The target is an acyl-CoA thioesterase from Actinomycetota.

Target sequence: MGGVCSQPAVPQADGWFSWQLRVGFAETDAQRIVHHAEYLVYMEEARCELVRALGVPYKLLEERGVNLVVTRADLIYKAPAVYDDLLRVRTRVGCVRSREVVFEYRIEHADSGRLLVEGVTQHVFVDRDLKAIRAPEWAVSALVHINSD

Starting binder: EEEVVEVDSRSELREVIREVLGDFHPDDLRVRIEFDFDDDGKLLRVKVEVRFPDDDPYYFYVVVRLKSS

Predicted starting complex, target first:
Amino acid sequence: MGGVCSQPAVPQADGWFSWQLRVGFAETDAQRIVHHAEYLVYMEEARCELVRALGVPYKLLEERGVNLVVTRADLIYKAPAVYDDLLRVRTRVGCVRSREVVFEYRIEHADSGRLLVEGVTQHVFVDRDLKAIRAPEWAVSALVHINSD
Amino acid sequence: EEEVVEVDSRSELREVIREVLGDFHPDDLRVRIEFDFDDDGKLLRVKVEVRFPDDDPYYFYVVVRLKSS
């Protein structure tokens, strides 16, 4: 019984991608509440699955000499998750700039739809030497689905 | 409130952030984490801002010091 975490991120009609996970016991404190820092991990995993669904998994970026380095994370904690909750992490690309990409997140209790955490992360495209670079055209095309042709 | 912590890697930084965030209850807690890097990609500073909705904001700063090795 693996759980829903084995599924890829799934696009939704509202432009968000949906990814699910089951909260494990190790992620919670003595009160069975998920540690605040664990939501950063959930966001990272959901982001990885989002970019995979968009055709530019992190492995492909690395193979092409590109990495994304987080420069900022914003979180608003509205309600706690607890052990054994099924969570839905909604993610989307917020914007892509010359050297940066922004991702947006909404973490919900899957059964009730209750919003638990809102998040935003900002990343810089870097090369193998960790120097900031312009986002490659092929990456931008995948992330924003721009097709003017 | 400021707190200075020395770290030498991003993985150590993540553990520090986990410790800091684990001290706060989740109801309407706002957190912003900013990562500053030098031109060689070395982490220089992390600023963690913590704000409750009805209280004055307070801040935690993690200062990453460069290590020679």

All structures and effects on binding described here are computed predictions, not laboratory measurements.

If L to Y at position 29 and E to Y at position 34 go into the binder, is the complex more or less stable? Both sit on its second strand, which pairs with a target strand; L29 rests against target Y77, and E34 against R72.

Prediction: Less stable. Both tyrosines keep those contacts, and Y29 adds a hydrogen bond to target H36, so the contacts do not explain the loss.

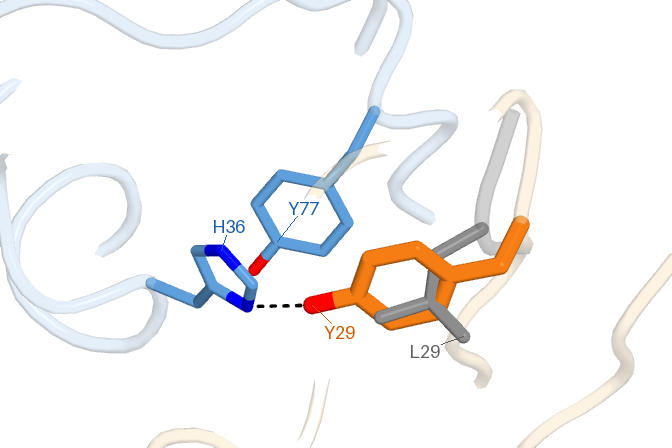
L to Y at position 29, with the old side chain gray, the new one orange, and target H36 and Y77 blue. Each close-up shows one of several predicted models, with close polar atoms joined by dashes; the text counts only contacts that most of the models share.

Does V to F at position 31 leave binding intact? This strand valine pairs its backbone with target L75 and leans on Y77.

Prediction: No, it impairs binding. The mutant cannot be placed reliably on the target, perhaps because the ring is too bulky here.

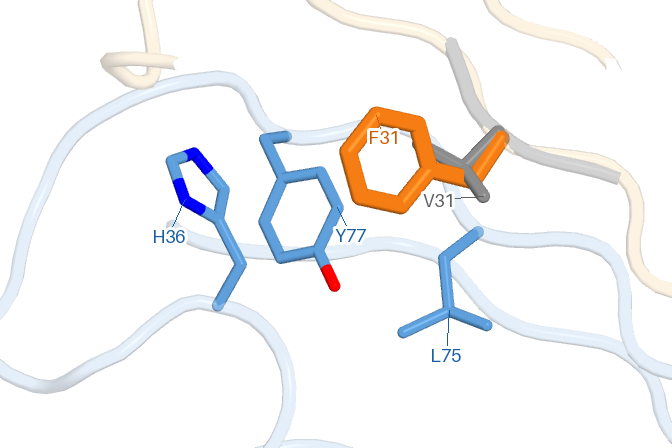
V to F at position 31, beside target H36, L75 and Y77.

Does the mutant with P to Q at position 26 and D to E at position 39 hold on more tightly? In the binder's loops, P26 touches target H36 and P80, while D39's backbone bonds to K131.

Prediction: Seemingly not; its grip stays similar. Q26 only grazes target Y77, and E39 keeps the backbone bond, which needs no particular side chain.

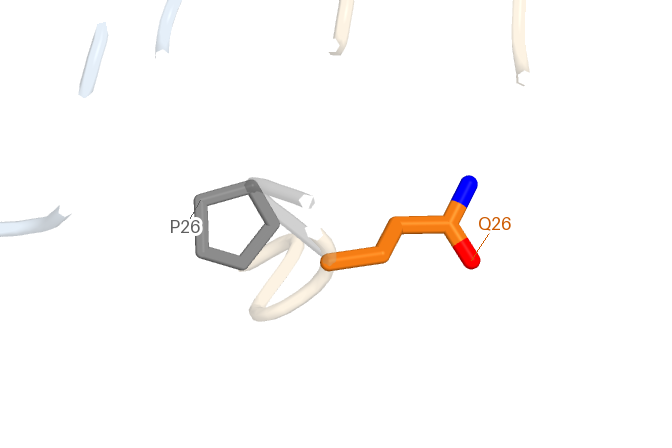
P to Q at position 26, with the old binder laid onto the new pose.

Is the complex more or less stable with F to Y at position 24, I to K at position 33 and D to G at position 39? The backbones of F24 and D39 bond to target H36 and K131; binder I33 pairs with target A73 and covers L40.

Prediction: Far less stable. No dependable bound arrangement emerges. A charge against hydrophobic L40 is a plausible cause, although the other mutations may contribute.

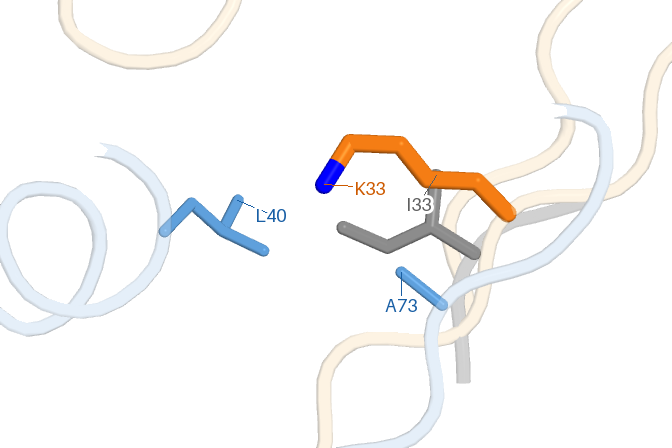
I to K at position 33, beside target L40 and A73.

Does binding survive E to H at position 34, F to D at position 35 and D to E at position 39? E34 meets target R72, F35 lies over V70 and T71, and D39 bonds to K131.

Prediction: No, it suffers badly, and the binder's placement becomes uncertain. Since E39 was tolerated earlier, suspicion falls on the strand, especially the exchange of a ring for a small, charged aspartate.

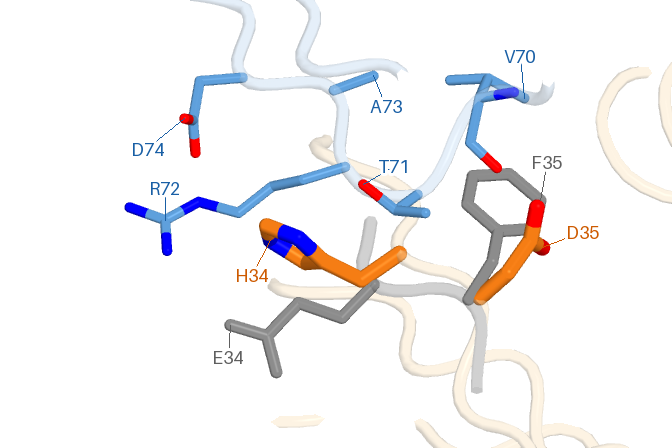
F to D at position 35 and E to H at position 34, laid onto the earlier pose beside target V70 through D74.

Do H to E at position 25 and F to Y at position 35 tighten the hold? Loop residue H25 brushes the target's I33 and H36, while F35 covers V70 and T71.

Prediction: Seemingly not; the hold is similar. E25 finds no lasting partner, and Y35 preserves the packing, probably because the ring remains.

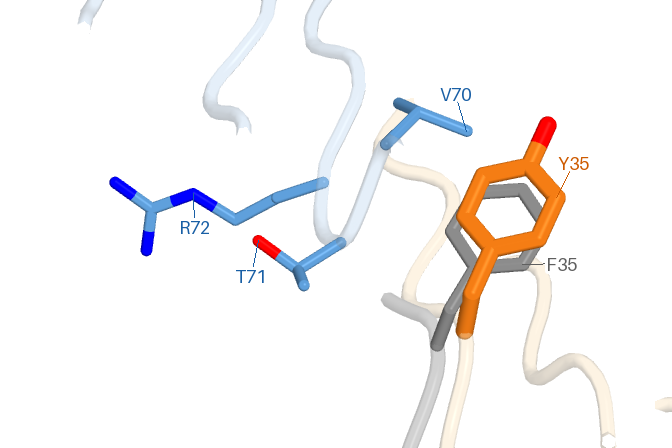
F to Y at position 35, beside target V70, T71 and R72.

Would F to W at position 35, enlarging the ring over target V70 and T71, make the complex more or less stable?

Prediction: About equally stable. Tryptophan also reaches target R72 and A73, so the site appears to accept a larger aromatic without rewarding it.

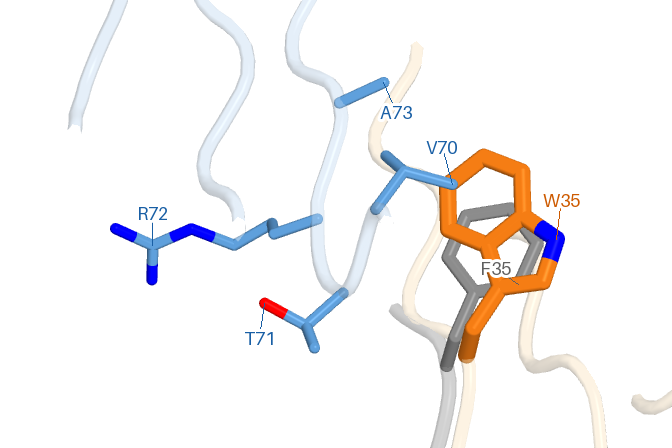
F to W at position 35, beside target V70 through A73.

Does H to P at position 25 leave binding intact? The histidine only skims the target's I33 and H36.

Prediction: Yes, and it improves it. P25's backbone hydrogen-bonds to target H36, and binder R14 settles against target V41. Proline restricts backbone motion and may hold the loop in a suitable shape. This mutant becomes the working design.

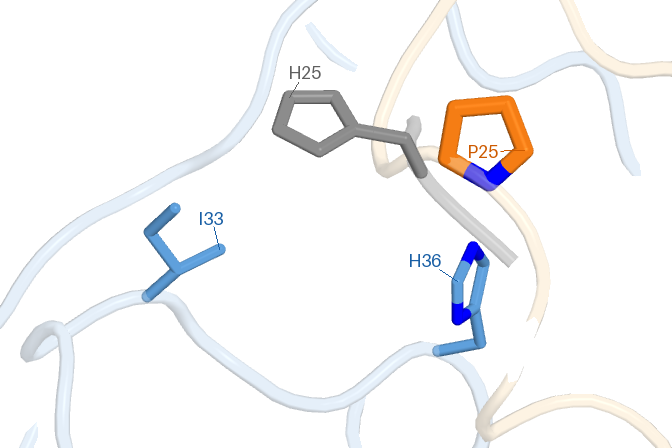
H to P at position 25, beside target I33 and H36.

Is the grip tighter with F to Y at position 35 and S to Q at position 69? F35 lies on target V70 and T71; S69, at the binder's end, has no regular partner.

Prediction: Seemingly not; it stays similar. Tyrosine again reproduces the packing, and Q69 remains outside the interface.

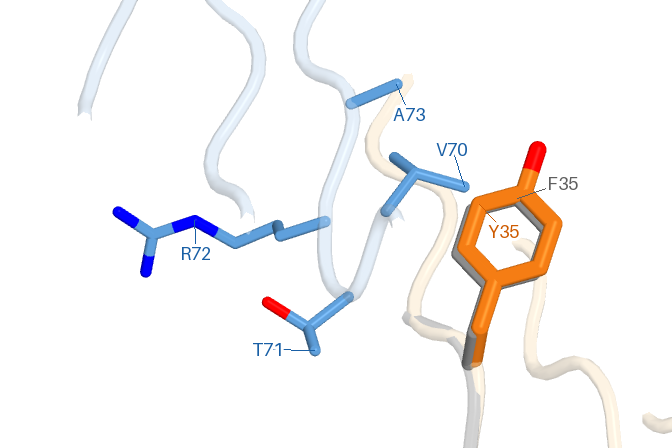
F to Y at position 35, beside target V70 through A73.

Do L to S at position 21 and D to Q at position 39 raise or lower the complex's stability? Helix residue L21 presses against target H36 and bonds to it through the backbone, while D39 bonds to K131.

Prediction: They lower it greatly. S21 still touches and hydrogen-bonds to H36, and Q39 keeps its bond. The contacts explain little, though losing leucine's hydrophobic bulk may matter.

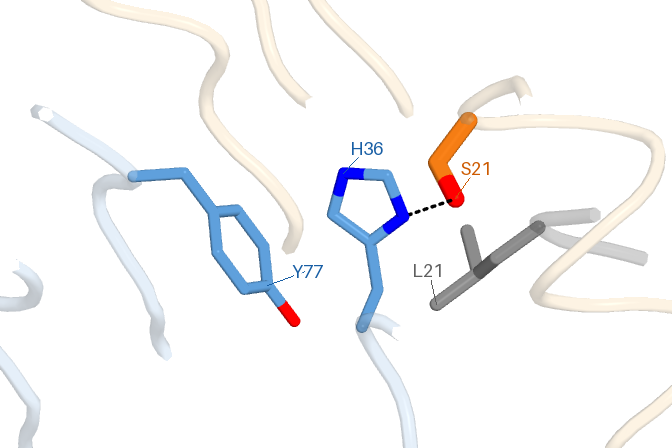
L to S at position 21, beside target H36 and Y77.

Is binding preserved with D to A at position 27, R to W at position 32 and F to L at position 37? D27 skirts target Y77 through P80, R32 forms a salt bridge with D74 beside the like-charged R72, and F37 rests on V69.

Prediction: No, it weakens. A27 meets target A79 and binder R30 takes over the bridge, but W32 offers only packing, L37 leaves V69, and the bond to target K131 disappears. A looser strand end may be responsible.

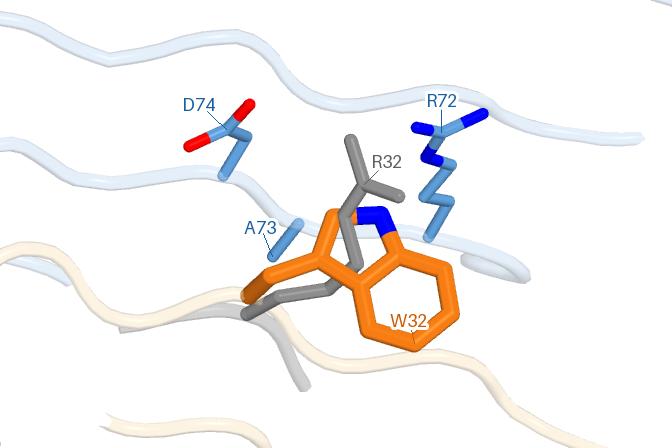
R to W at position 32, beside target R72, A73 and D74.

Does the binder hold more tightly with R to Q at position 18, P to F at position 26 and E to D at position 34? Helix residue R18 contacts target H35 and bridges to E38, P26 touches P80, and E34 bridges to R72.

Prediction: Seemingly yes. Q18 hydrogen-bonds to target H36 and A37, F26 nestles among H36, Y39, Y77, A79 and P80, and D34 keeps its bridge. Binder D28 also gains a bridge to target K78. Any of these could help, and all three mutations enter the working design.

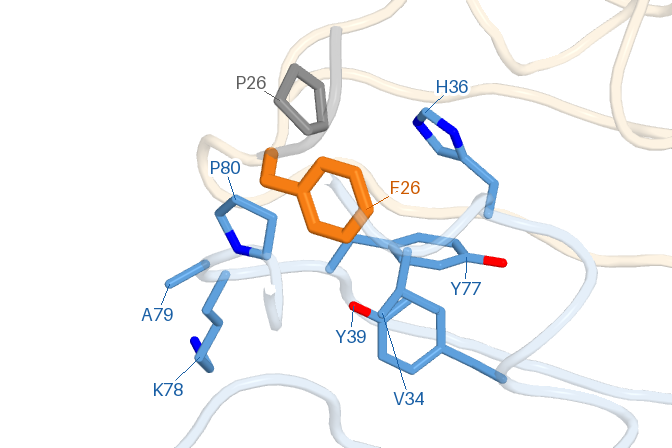
P to F at position 26, among target residues including H36, Y39, Y77 and P80.

Is the complex more or less stable after F to L at position 26, L to E at position 29 and R to A at position 32? F26 and L29 both contact target Y77, and R32 bridges to D74.

Prediction: Far less stable, with no trustworthy docking. Removing a ring and a salt bridge while placing a charge beside Y77 probably strips away too much support.

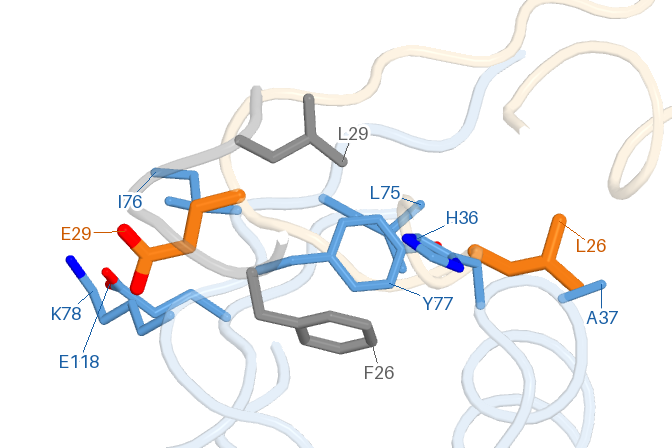
F to L at position 26 and L to E at position 29, laid onto the earlier pose near target H36 and Y77.

Do F to P at position 26 and R to K at position 30 leave binding intact? F26 sits between target H36 and P80, and strand residue R30 lies along I76.

Prediction: Yes, essentially untouched. K30 keeps its contact, while P26 touches only P80. This suggests that the F26 ring alone does not account for the earlier gain.

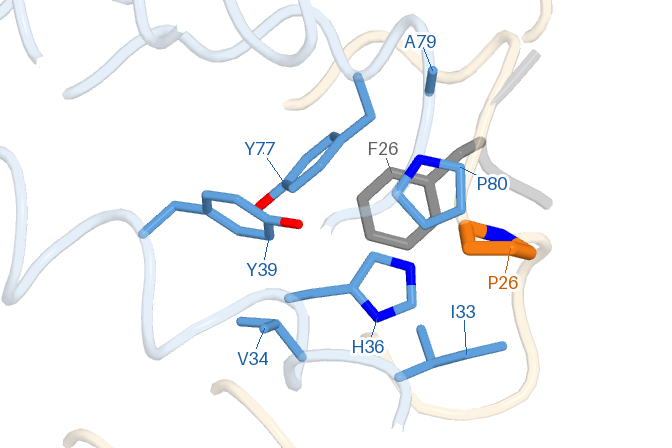
F to P at position 26, near target H36, Y39, Y77 and P80.

Do G to S at position 22 and D to T at position 34 strengthen the grip? Helix residue G22 grazes target H36, and D34 bridges to R72.

Prediction: Seemingly not; little changes. S22 stays peripheral and T34 gives up the salt bridge, which therefore looks dispensable.

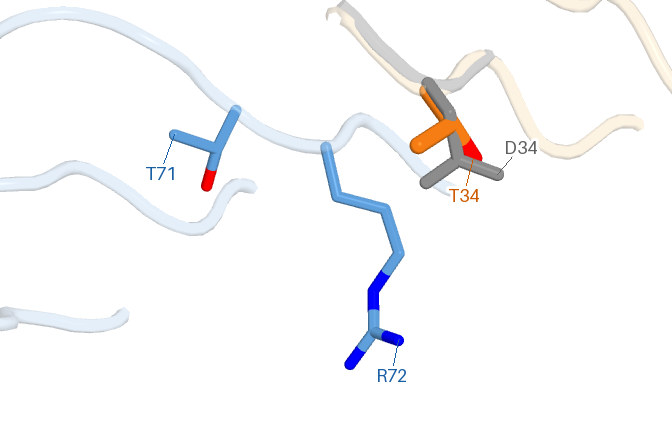
D to T at position 34, beside target T71 and R72.

With F to Y at position 35 and F to E at position 52, is the complex more or less stable? F35 covers target V70 and T71, whereas loop residue F52 has no consistent target contact.

Prediction: More stable, although the contacts are unchanged and offer no explanation. Earlier Y35 mutants were neutral, hinting at an indirect effect of E52 or of the combination. Both join the working design.

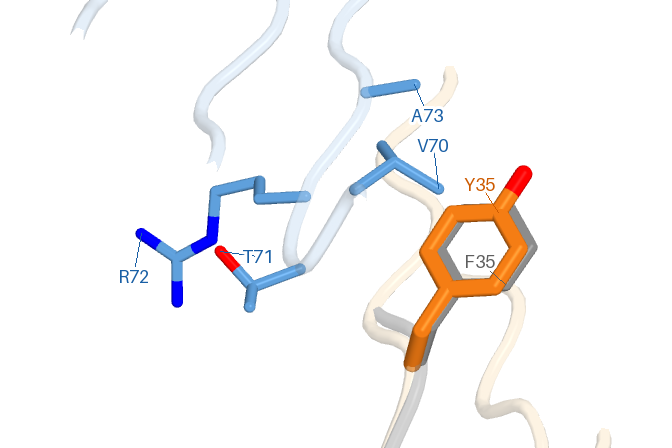
F to Y at position 35, near target V70 through A73.

Does binding withstand R to Y at position 10, Q to L at position 18 and I to T at position 33? Helix residue R10 bridges to target E44, Q18 bonds to H36 and A37, and binder I33 covers target L40.

Prediction: No, it is severely impaired. Y10 loses the bridge, L18 the hydrogen bonds, and T33 the packing, though it keeps its backbone pairing. New salt bridges elsewhere apparently cannot compensate.

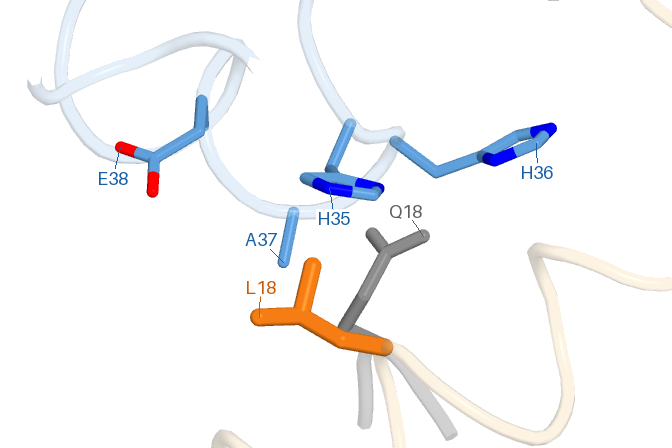
Q to L at position 18, beside target H35 through E38.

Does the mutant with V to F at position 5 and D to E at position 27 hold on more tightly? V5, on the first strand, lies outside the interface, and D27 brushes target Y77 and K78.

Prediction: Seemingly yes. Neither new residue gains a contact, but binder F26 now also reaches target K78 and V117, while backbone bonds to H36 and the bridge to K78 vanish. The benefit may be indirect, through a reseated loop. Both mutations are kept.

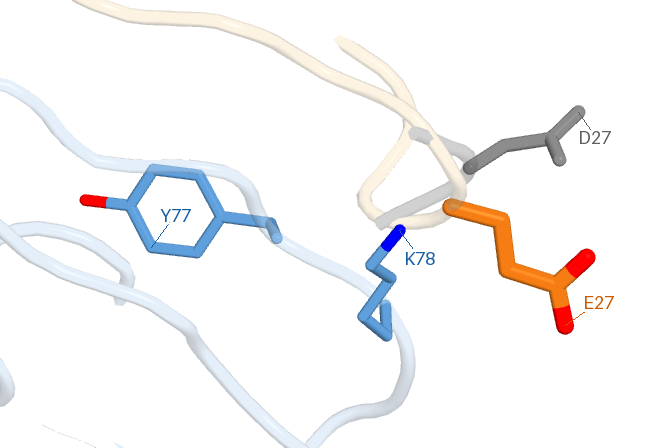
D to E at position 27, beside target Y77 and K78.

This working design is the best overall, and is predicted to bind far better than the start. It carries F5, Q18, P25, F26, E27, D34, Y35 and E52.

Final binder: EEEVFEVDSRSELREVIQEVLGDFPFEDLRVRIDYDFDDDGKLLRVKVEVREPDDDPYYFYVVVRLKSS

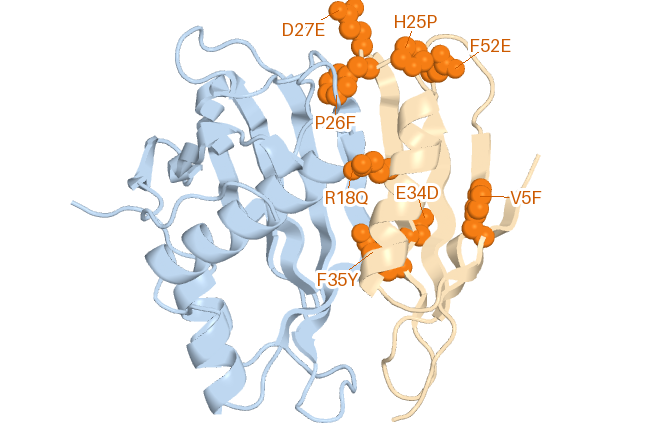
The final complex, with the target pale blue, the binder pale orange and the mutated side chains as orange spheres.

The predictions favor a binder whose strand, from positions 28 to 35, pairs its backbone with target T71, A73, L75 and Y77. They prefer aliphatic side chains at 29 and 31 against target Y77, isoleucine at 33 against L40, and an aromatic ring at 35 over V70 and T71. Binder R32 and F37 seem worth keeping, although neither was changed alone.

Around target H36, they favor leucine at 21, proline at 25 and probably a hydrogen-bonding glutamine at 18. Phenylalanine fits at 26 but appears replaceable, as does the acid at 34. The changes to avoid, judging mostly from combined mutations, are charges at 29, 33 or 35, a bulky ring at 31, and small polar residues at 21 or 33.